# A nanobody against a response regulator domain: hydrophobic contact among charges

A patch of leucine and phenylalanine bordered by charged residues poses a double problem. A binder must cover the nonpolar surface without stranding polar groups that would otherwise be solvated by water. Such a site lay on the target studied here, a response regulatory domain-containing protein. Every structure and outcome below was computed, and nothing about binding was measured.

Target sequence: MIVDDHARFRAQAAELLRLERFSVVGTAETGAGGVELSRHLTPDLVLLDVALPDANGFDLVGAVHATGAAVVLTSSRSYHDYGTRVTDSGADGFISKAELTGEAIRSLLR

Starting nanobody (VHH): QVQLAESGGGLVQPGGSLRLSCSASGGNPRIHNSGWYRQAPGKQRELVASIITMPDVETNYADSVKGRFTISRDNVEKRVYLEMNNLKPEDTAVYYCNAKSFRNEYWGQGTQVTVSS

A model of the two together, with the target as the first chain:
Amino acid sequence: MIVDDHARFRAQAAELLRLERFSVVGTAETGAGGVELSRHLTPDLVLLDVALPDANGFDLVGAVHATGAAVVLTSSRSYHDYGTRVTDSGADGFISKAELTGEAIRSLLR
Amino acid sequence: QVQLAESGGGLVQPGGSLRLSCSASGGNPRIHNSGWYRQAPGKQRELVASIITMPDVETNYADSVKGRFTISRDNVEKRVYLEMNNLKPEDTAVYYCNAKSFRNEYWGQGTQVTVSS
């Protein structure tokens, strides 16, 4: 599942995940929409944007985890820019949008 | 912290069956790769069976156990099972549960399986 408010990124991420043999079960444009959809669809993995129109993605990790999903945070900024915030959120991983590739996804699973 | 606990080991006669269980505790670990390894005295630890759930569900078996052992996973109870049928003396080993959650890897303490007449 993909939670991001930018249609182009959602389309690119969905295509990339499908090439990596994932089934993209849904997308959401808001944090609240993403959490609600996760409860309905119970995905295995959520790509969660840090900067959402209604929420900070760091604050949503717990709610998405409660549905059983793993959370990989995405951002236009690098991991380095966030200090300890990625680790403190409890997210399972982080990939900057500039570095989102099949290798980056495979590396998180390995 | 994620902790793995094995159960179901023991002594069994050749041709018998055992079911190993592995449970994970320590919150919600989001495990996507689970497996059973075994180590006999004086031998290297070897993969017996694995199940991945991400991106798709796949199972893999060592050739020596194929057709006799079945790995399965209960997502609700977060348990992994190894059904062992038609056991042979060469299956005698300590069996270890293994789990991976992204870059984290976890091991259980091991459970002894002894196949002897």

Residues are numbered sequentially along each chain, without an antibody numbering scheme, and all mutations belong to the binder.

The target presented L108 and L109 from a helix, L45 and A70 from strands, and R21, F22, D44 and D92 from loops. The binder met them with all three complementarity-determining regions (CDRs), chiefly through R30 and H32 in CDR1, M54, P55, D56 and E58 in CDR2, and F102 in CDR3. This starting design was the first running best.

## Round 1

P55->I + D56->E was inferior to the running best by the score. In CDR2, P55 had rested against the target's R21 and F22, while D56 formed a salt bridge with R21. The variant could not be placed with confidence. Glutamate preserved the charge, but both mutations may have loosened the loop, one by removing a ring and the other by lengthening a side chain.

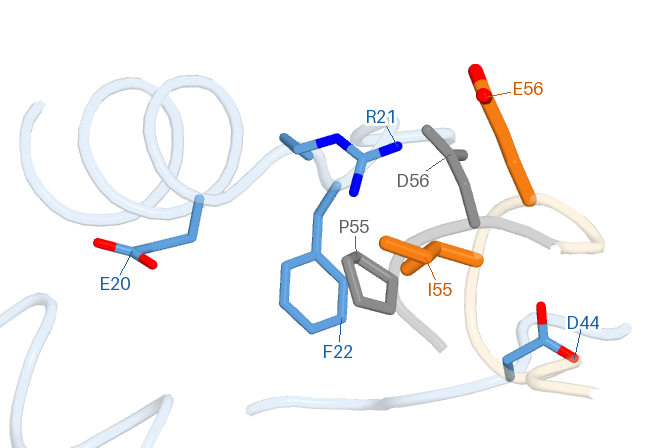
P55->I + D56->E, overlaid on the earlier pose near the target's R21, F22 and D44, with old side chains gray, new ones orange and target residues blue. In every panel, a dashed line is a polar contact in that particular model; the text follows the consensus of the predictions, so the two can differ.

## Round 2

By the score, N33->D + R103->L was far inferior, and it yielded no reliable pose. Neither N33 in CDR1 nor R103 in CDR3 had touched the target consistently, so the contacts offered no explanation. Both mutations made the binder more negative, which might have been unfavorable near the target's aspartates.

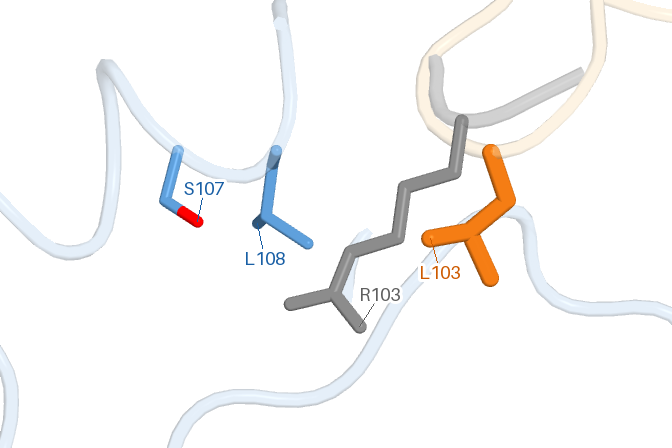
R103->L, overlaid on the earlier pose beside the target's S107 and L108.

## Round 3

M54->F + R103->N proved inferior by the score. M54 had lain against the target's F22, D44, L45 and L109, whereas R103 had no stable partner. The new pose was uncertain. A rigid ring may follow this uneven surface less well than flexible methionine, although the two mutations could not be separated.

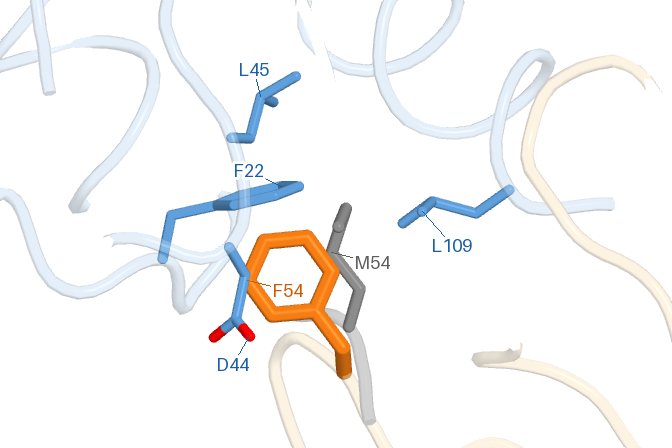
M54->F among the target's F22, D44, L45 and L109.

## Round 4

The pair P55->V + R103->M was far inferior by the score and gave no dependable model of the complex. Only P55 had made steady contacts, with the target's R21 and F22. Valine, like isoleucine before it, retained nonpolar character but lacked proline's backbone constraint, a possible weakness common to both variants.

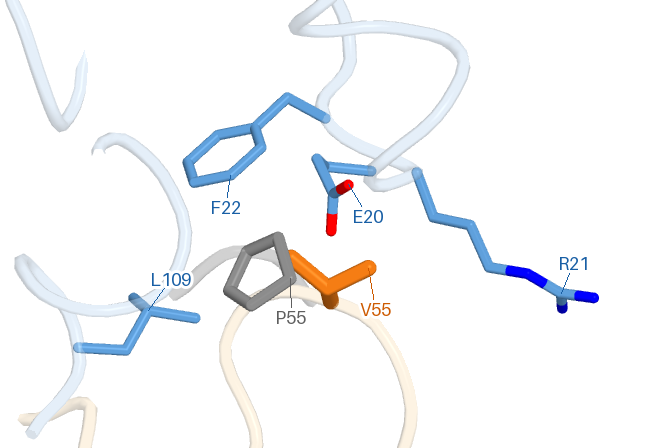
P55->V near the target's E20, R21, F22 and L109.

## Round 5

With R30->G + P55->F, the design was far inferior by the score. R30 had hydrogen-bonded to the target's H65, lain along A69 and A70, and paired with the charge of D92. Glycine could supply none of these side-chain interactions, and phenylalanine replaced the compact proline beside the target's F22. With no trustworthy pose, either change could have been responsible.

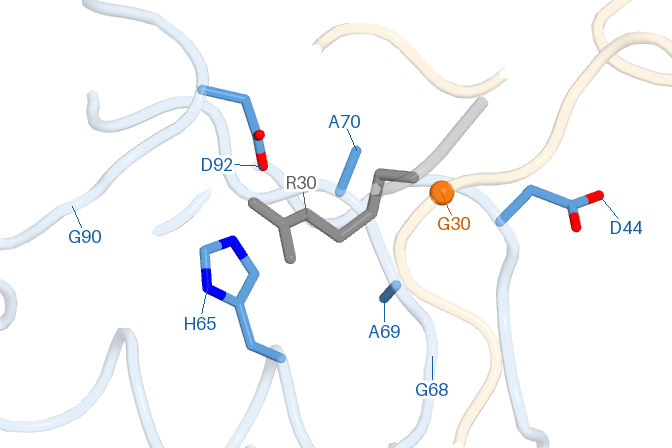
R30->G near the target's H65, A69, A70 and D92.

## Round 6

R30->S + M54->H gave a design inferior by the score, again without a settled pose. Serine was probably too short to span the target's H65 and D92 as arginine had. Histidine brought a polar ring to where methionine had met the target's F22, L45 and L109, plausibly a poor match for those nonpolar side chains.

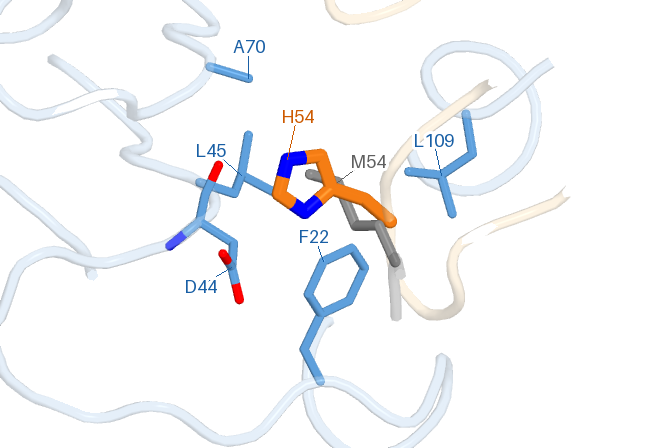
M54->H beside the target's F22, D44, L45 and L109.

## Round 7

R30->Y + E58->L was far inferior by the score. The mutations removed the charges behind two salt bridges, from R30 to the target's D92 and from E58 to the target's R21. The variant's placement was unreliable, so what tyrosine or leucine might contribute individually remained unknown.

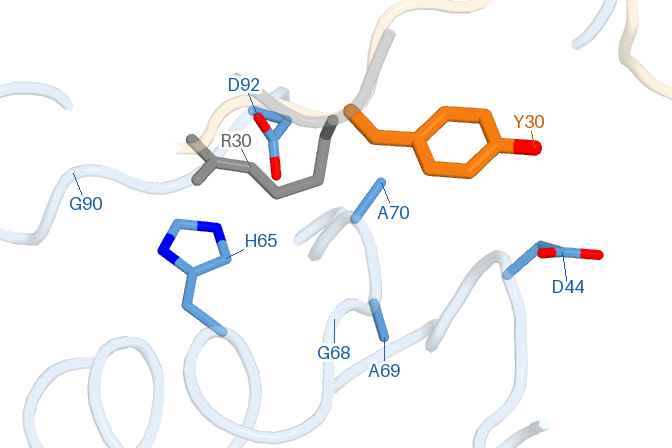
R30->Y near the target's D44, H65, A70 and D92.

## Round 8

By the score, H32->L + F102->Y was inferior. L32 kept histidine's contact with the target's L109. F102 had touched the target's A70, D92, L108 and L109, but in a shifted pose Y102 met Y79, G93, F94 and L108. The binder's R30 and N33 gained hydrogen bonds involving backbone, while R30 lost its salt bridge and its contact with the target's A69, and M54 left the target's L45. The extra hydrogen bonds apparently did not compensate.

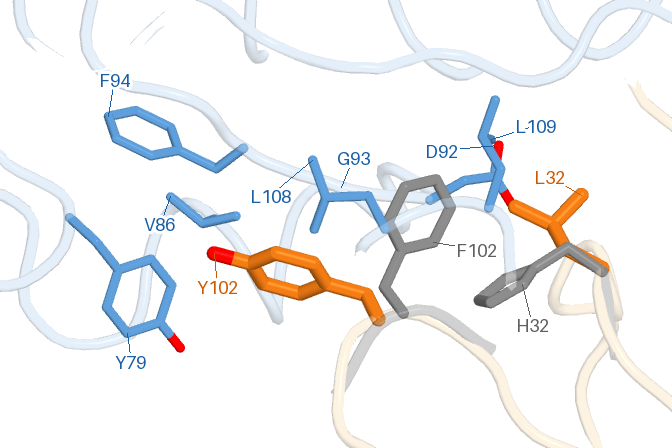
H32->L + F102->Y near the target's Y79, F94, L108 and L109, with the old binder overlaid on the new pose.

## Round 9

D56->Y + S101->A was superior by the score and became the running best. In place of aspartate's salt bridge, Y56 lay against the target's R21 and hydrogen-bonded to it. The binder's E58 also lost its salt bridge to that arginine. An aromatic ring offers arginine a broad surface and is cheaper to desolvate than a carboxylate, which may explain the gain. Position 101 in CDR3 had no steady contact before or after, though an indirect benefit could not be excluded.

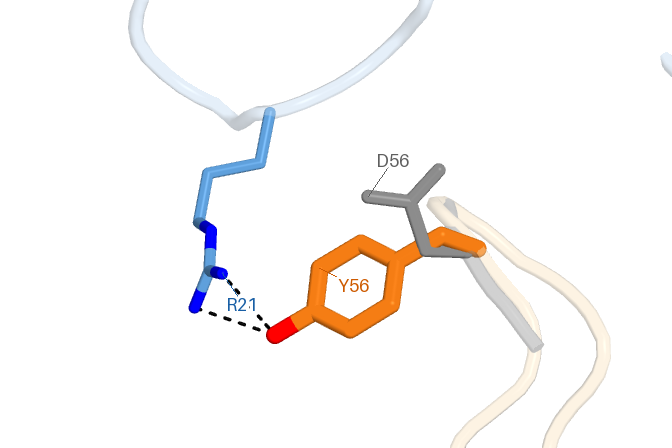
D56->Y beside the target's R21.

## Round 10

R30->Y + F102->I was superior by the score, and both mutations were carried forward. Y30 gave up arginine's contacts with the target's H65 and D92, kept A70, and gained packing and a hydrogen bond with D44. I102 touched only the target's D92 and L108, dropping phenylalanine's contacts with L45, A70 and L109. The binder's R103 now leaned on the target's L108 and joined it through a main-chain hydrogen bond, perhaps because the smaller isoleucine let CDR3 approach. Tyrosine's different result in round 7 suggested that its value depended on the surrounding residues.

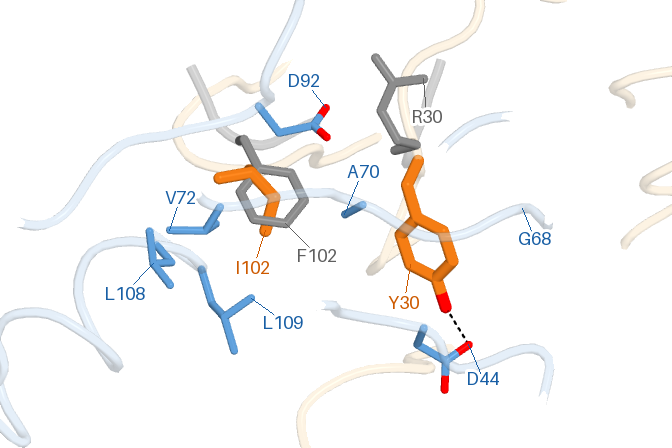
R30->Y + F102->I among the target's D44, A70, D92 and L108.

## Round 11

Y30->R + M54->L was far inferior to the new running best by the score. Arginine recovered the hydrogen bond to the target's H65 and the salt bridge to D92, and bonded to the backbone of A69, but tyrosine's interactions with D44 disappeared. L54 touched the same residues as methionine, and P55 additionally reached the target's L109. So large a decline was not evident from the contacts, although losing the bond to D44 may have contributed.

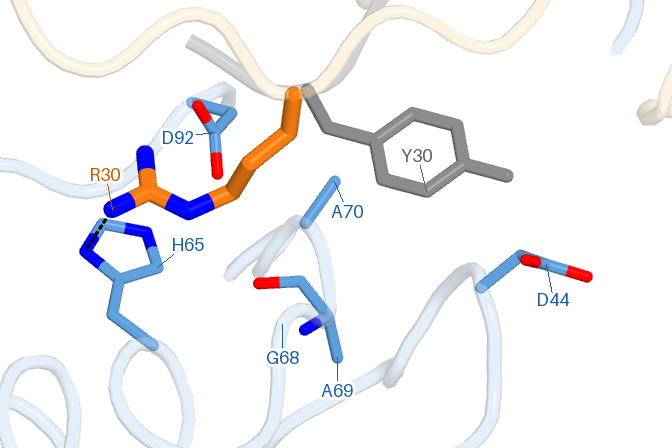
Y30->R between the target's D44, H65, A69 and D92.

## Round 12

The combination Y30->R + R103->N was inferior by the score. R30 again engaged the target's H65 and D92 instead of D44. N103 lost arginine's packing against the target's L108, kept the main-chain bond, and added a hydrogen bond to the backbone of D92. The two reversions together suggested, without isolating the effect, that tyrosine suited position 30 better in this background.

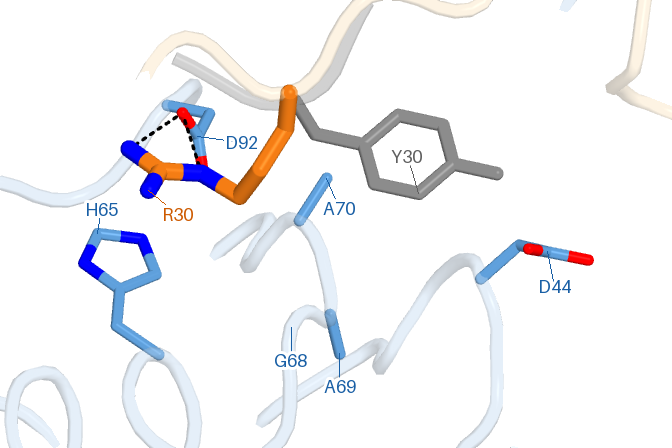
Y30->R near the target's D44, H65, G68 and D92.

## Round 13

M54->L + R103->N also proved inferior by the score. L54 retained the target's F22, D44 and L109 but missed L45. N103 hydrogen-bonded to the backbone of the target's D92 and no longer engaged L108. Leucine had reached L45 in round 11, so length alone was no explanation, though its branched shape may have fitted less readily than methionine.

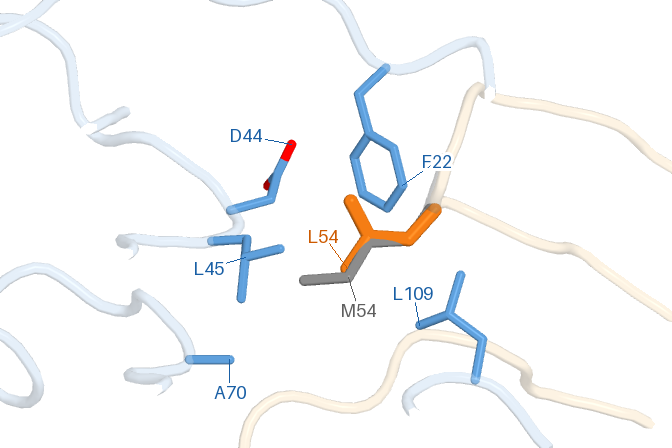
M54->L among the target's F22, D44, L45 and L109.

## Round 14

By the score, M54->W + I102->L was far inferior, and no credible pose emerged. Tryptophan may have been too bulky for methionine's place between the target's F22, L45 and L109. Leucine simultaneously moved the branch point of the side chain that had touched the target's D92 and L108.

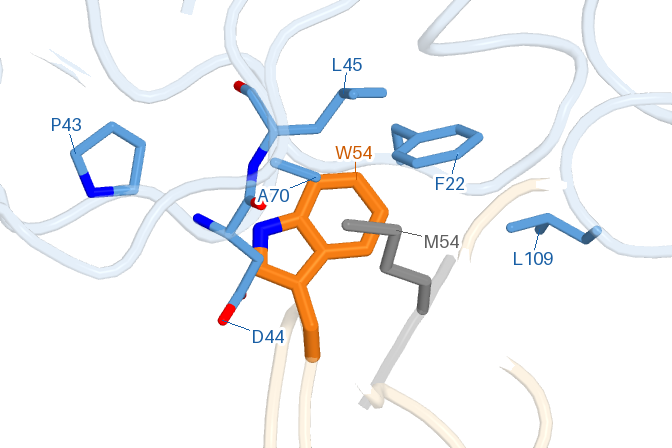
M54->W, overlaid on the earlier pose among the target's F22, D44, L45 and L109.

## Round 15

Y30->W + T53->P was far inferior by the score, with the binder's position left uncertain. Tryptophan lacked the hydroxyl with which tyrosine could bond to the target's D44. T53 in CDR2 had only grazed that aspartate, but proline could have distorted the backbone immediately before M54.

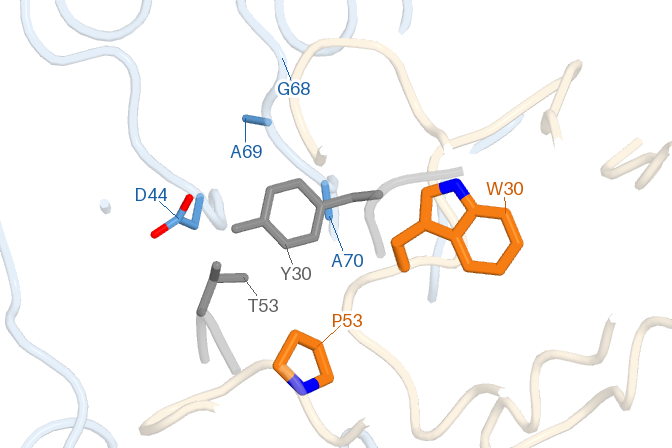
Y30->W + T53->P near the target's D44, G68, A69 and A70.

## Round 16

P55->A + I102->V produced a variant far inferior by the score, without a reliable pose. Both mutations trimmed nonpolar surface, at position 55 against the target's R21 and F22, and at position 102 against D92 and L108. Smaller and larger replacements for P55 had now fared poorly, consistent with a structural role for proline, although each had a companion mutation.

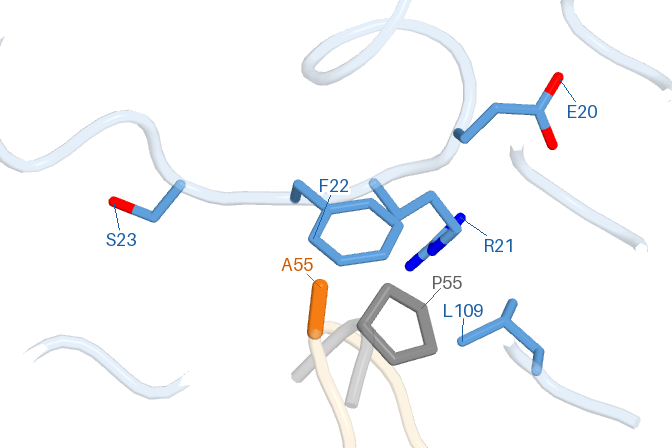
P55->A beside the target's R21, F22 and L109.

## Round 17

With Y56->F + A101->Y, the design was far inferior by the score and could not be placed securely. Phenylalanine kept the ring that had covered the target's R21 but removed its hydrogen-bonding hydroxyl. A101 had merely brushed the target's L108, and a large tyrosine there may have disturbed CDR3.

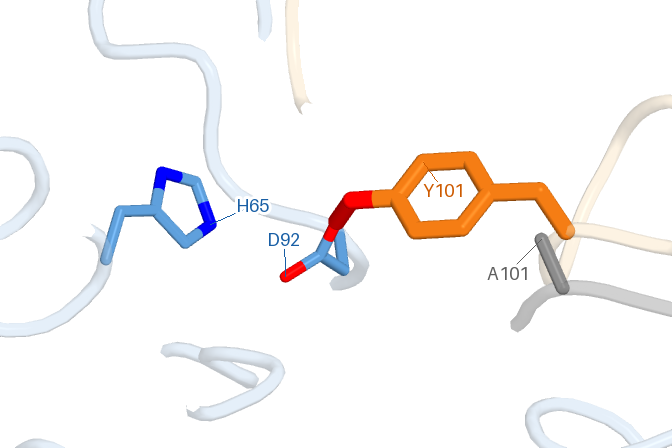
A101->Y near the target's H65 and D92.

## Round 18

I102->M + R103->Y was far inferior by the score. The pose shifted, with M102 adding the target's G93 and F94 to its contacts. Y103 abandoned the target's L108 for Y79, V86 and G93, and bonded to the backbone of F94. The binder's Y30 moved from the target's D44 to D92. As in round 8, new contacts around the target's Y79 and F94 seemed a poor exchange for the previous arrangement.

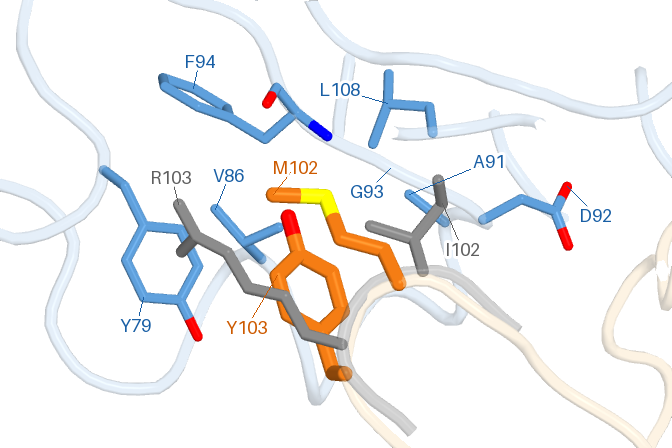
I102->M + R103->Y near the target's Y79, D92, F94 and L108, with the old binder overlaid on the new pose.

## Round 19

I52->R + R103->N was superior by the score and became the running best. N103 kept the main-chain hydrogen bond to the target's L108 but lost arginine's packing there. I52 in CDR2 had made no steady contact, and R52 lay close to the target's R21, a normally unfavorable meeting of like charges. The contacts did not explain the improvement. Asparagine at 103 had also appeared in three inferior variants, so neither mutation could be credited alone.

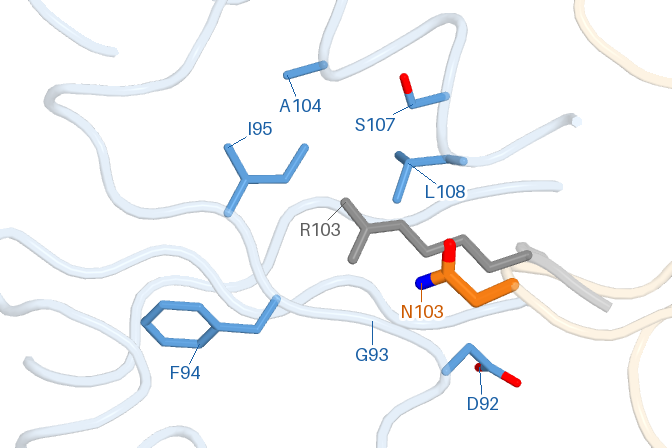
R103->N near the target's D92, G93, S107 and L108.

## The resulting design

The design from round 19 was the best overall, far superior to the start by the score, with a confidently predicted interface. It carried R30->Y + I52->R + D56->Y + S101->A + F102->I + R103->N. Its unmutated K100 also hydrogen-bonded to the backbone of the target's R110.

Final sequence: QVQLAESGGGLVQPGGSLRLSCSASGGNPYIHNSGWYRQAPGKQRELVASIRTMPYVETNYADSVKGRFTISRDNVEKRVYLEMNNLKPEDTAVYYCNAKAINNEYWGQGTQVTVSS

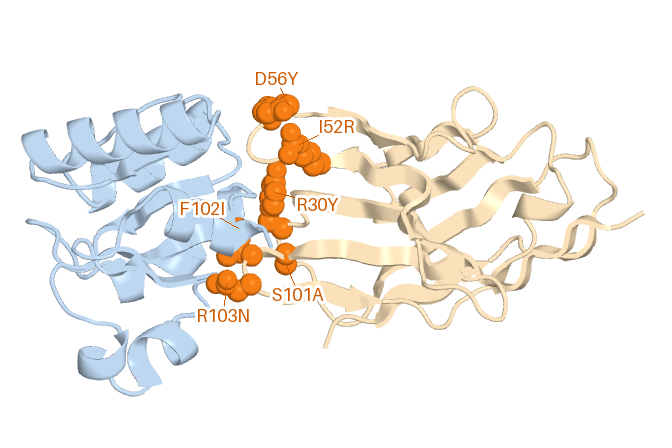
The whole final complex, with the target pale blue, the binder pale orange and side chains that differ from the start shown as orange spheres.

## What this target wants from a binder

The predictions favored a nonpolar core flanked by residues able both to pack and to hydrogen-bond. At the core, flexible M54 covered the target's F22, D44, L45 and L109, with P55 against R21 and F22, and H32 against L109. On the flanks, the binder's Y30 engaged the target's D44, and its Y56 engaged R21. None of the starting salt bridges was needed in the best model.

In CDR3, the predictions favored a compact, branched I102 against the target's D92 and L108, a small residue at 101, and a backbone at 103 positioned to bond with L108, which arginine and asparagine both allowed. R52 was retained, but its role remained unexplained.

The predictions disfavored designs with rings or leucine at 54, replacements for P55, or substitutes for the two tyrosines, as well as poses that drew CDR3 toward the target's Y79 and F94. Because mutations always came in pairs, these preferences are inferences about combinations rather than established effects of single residues.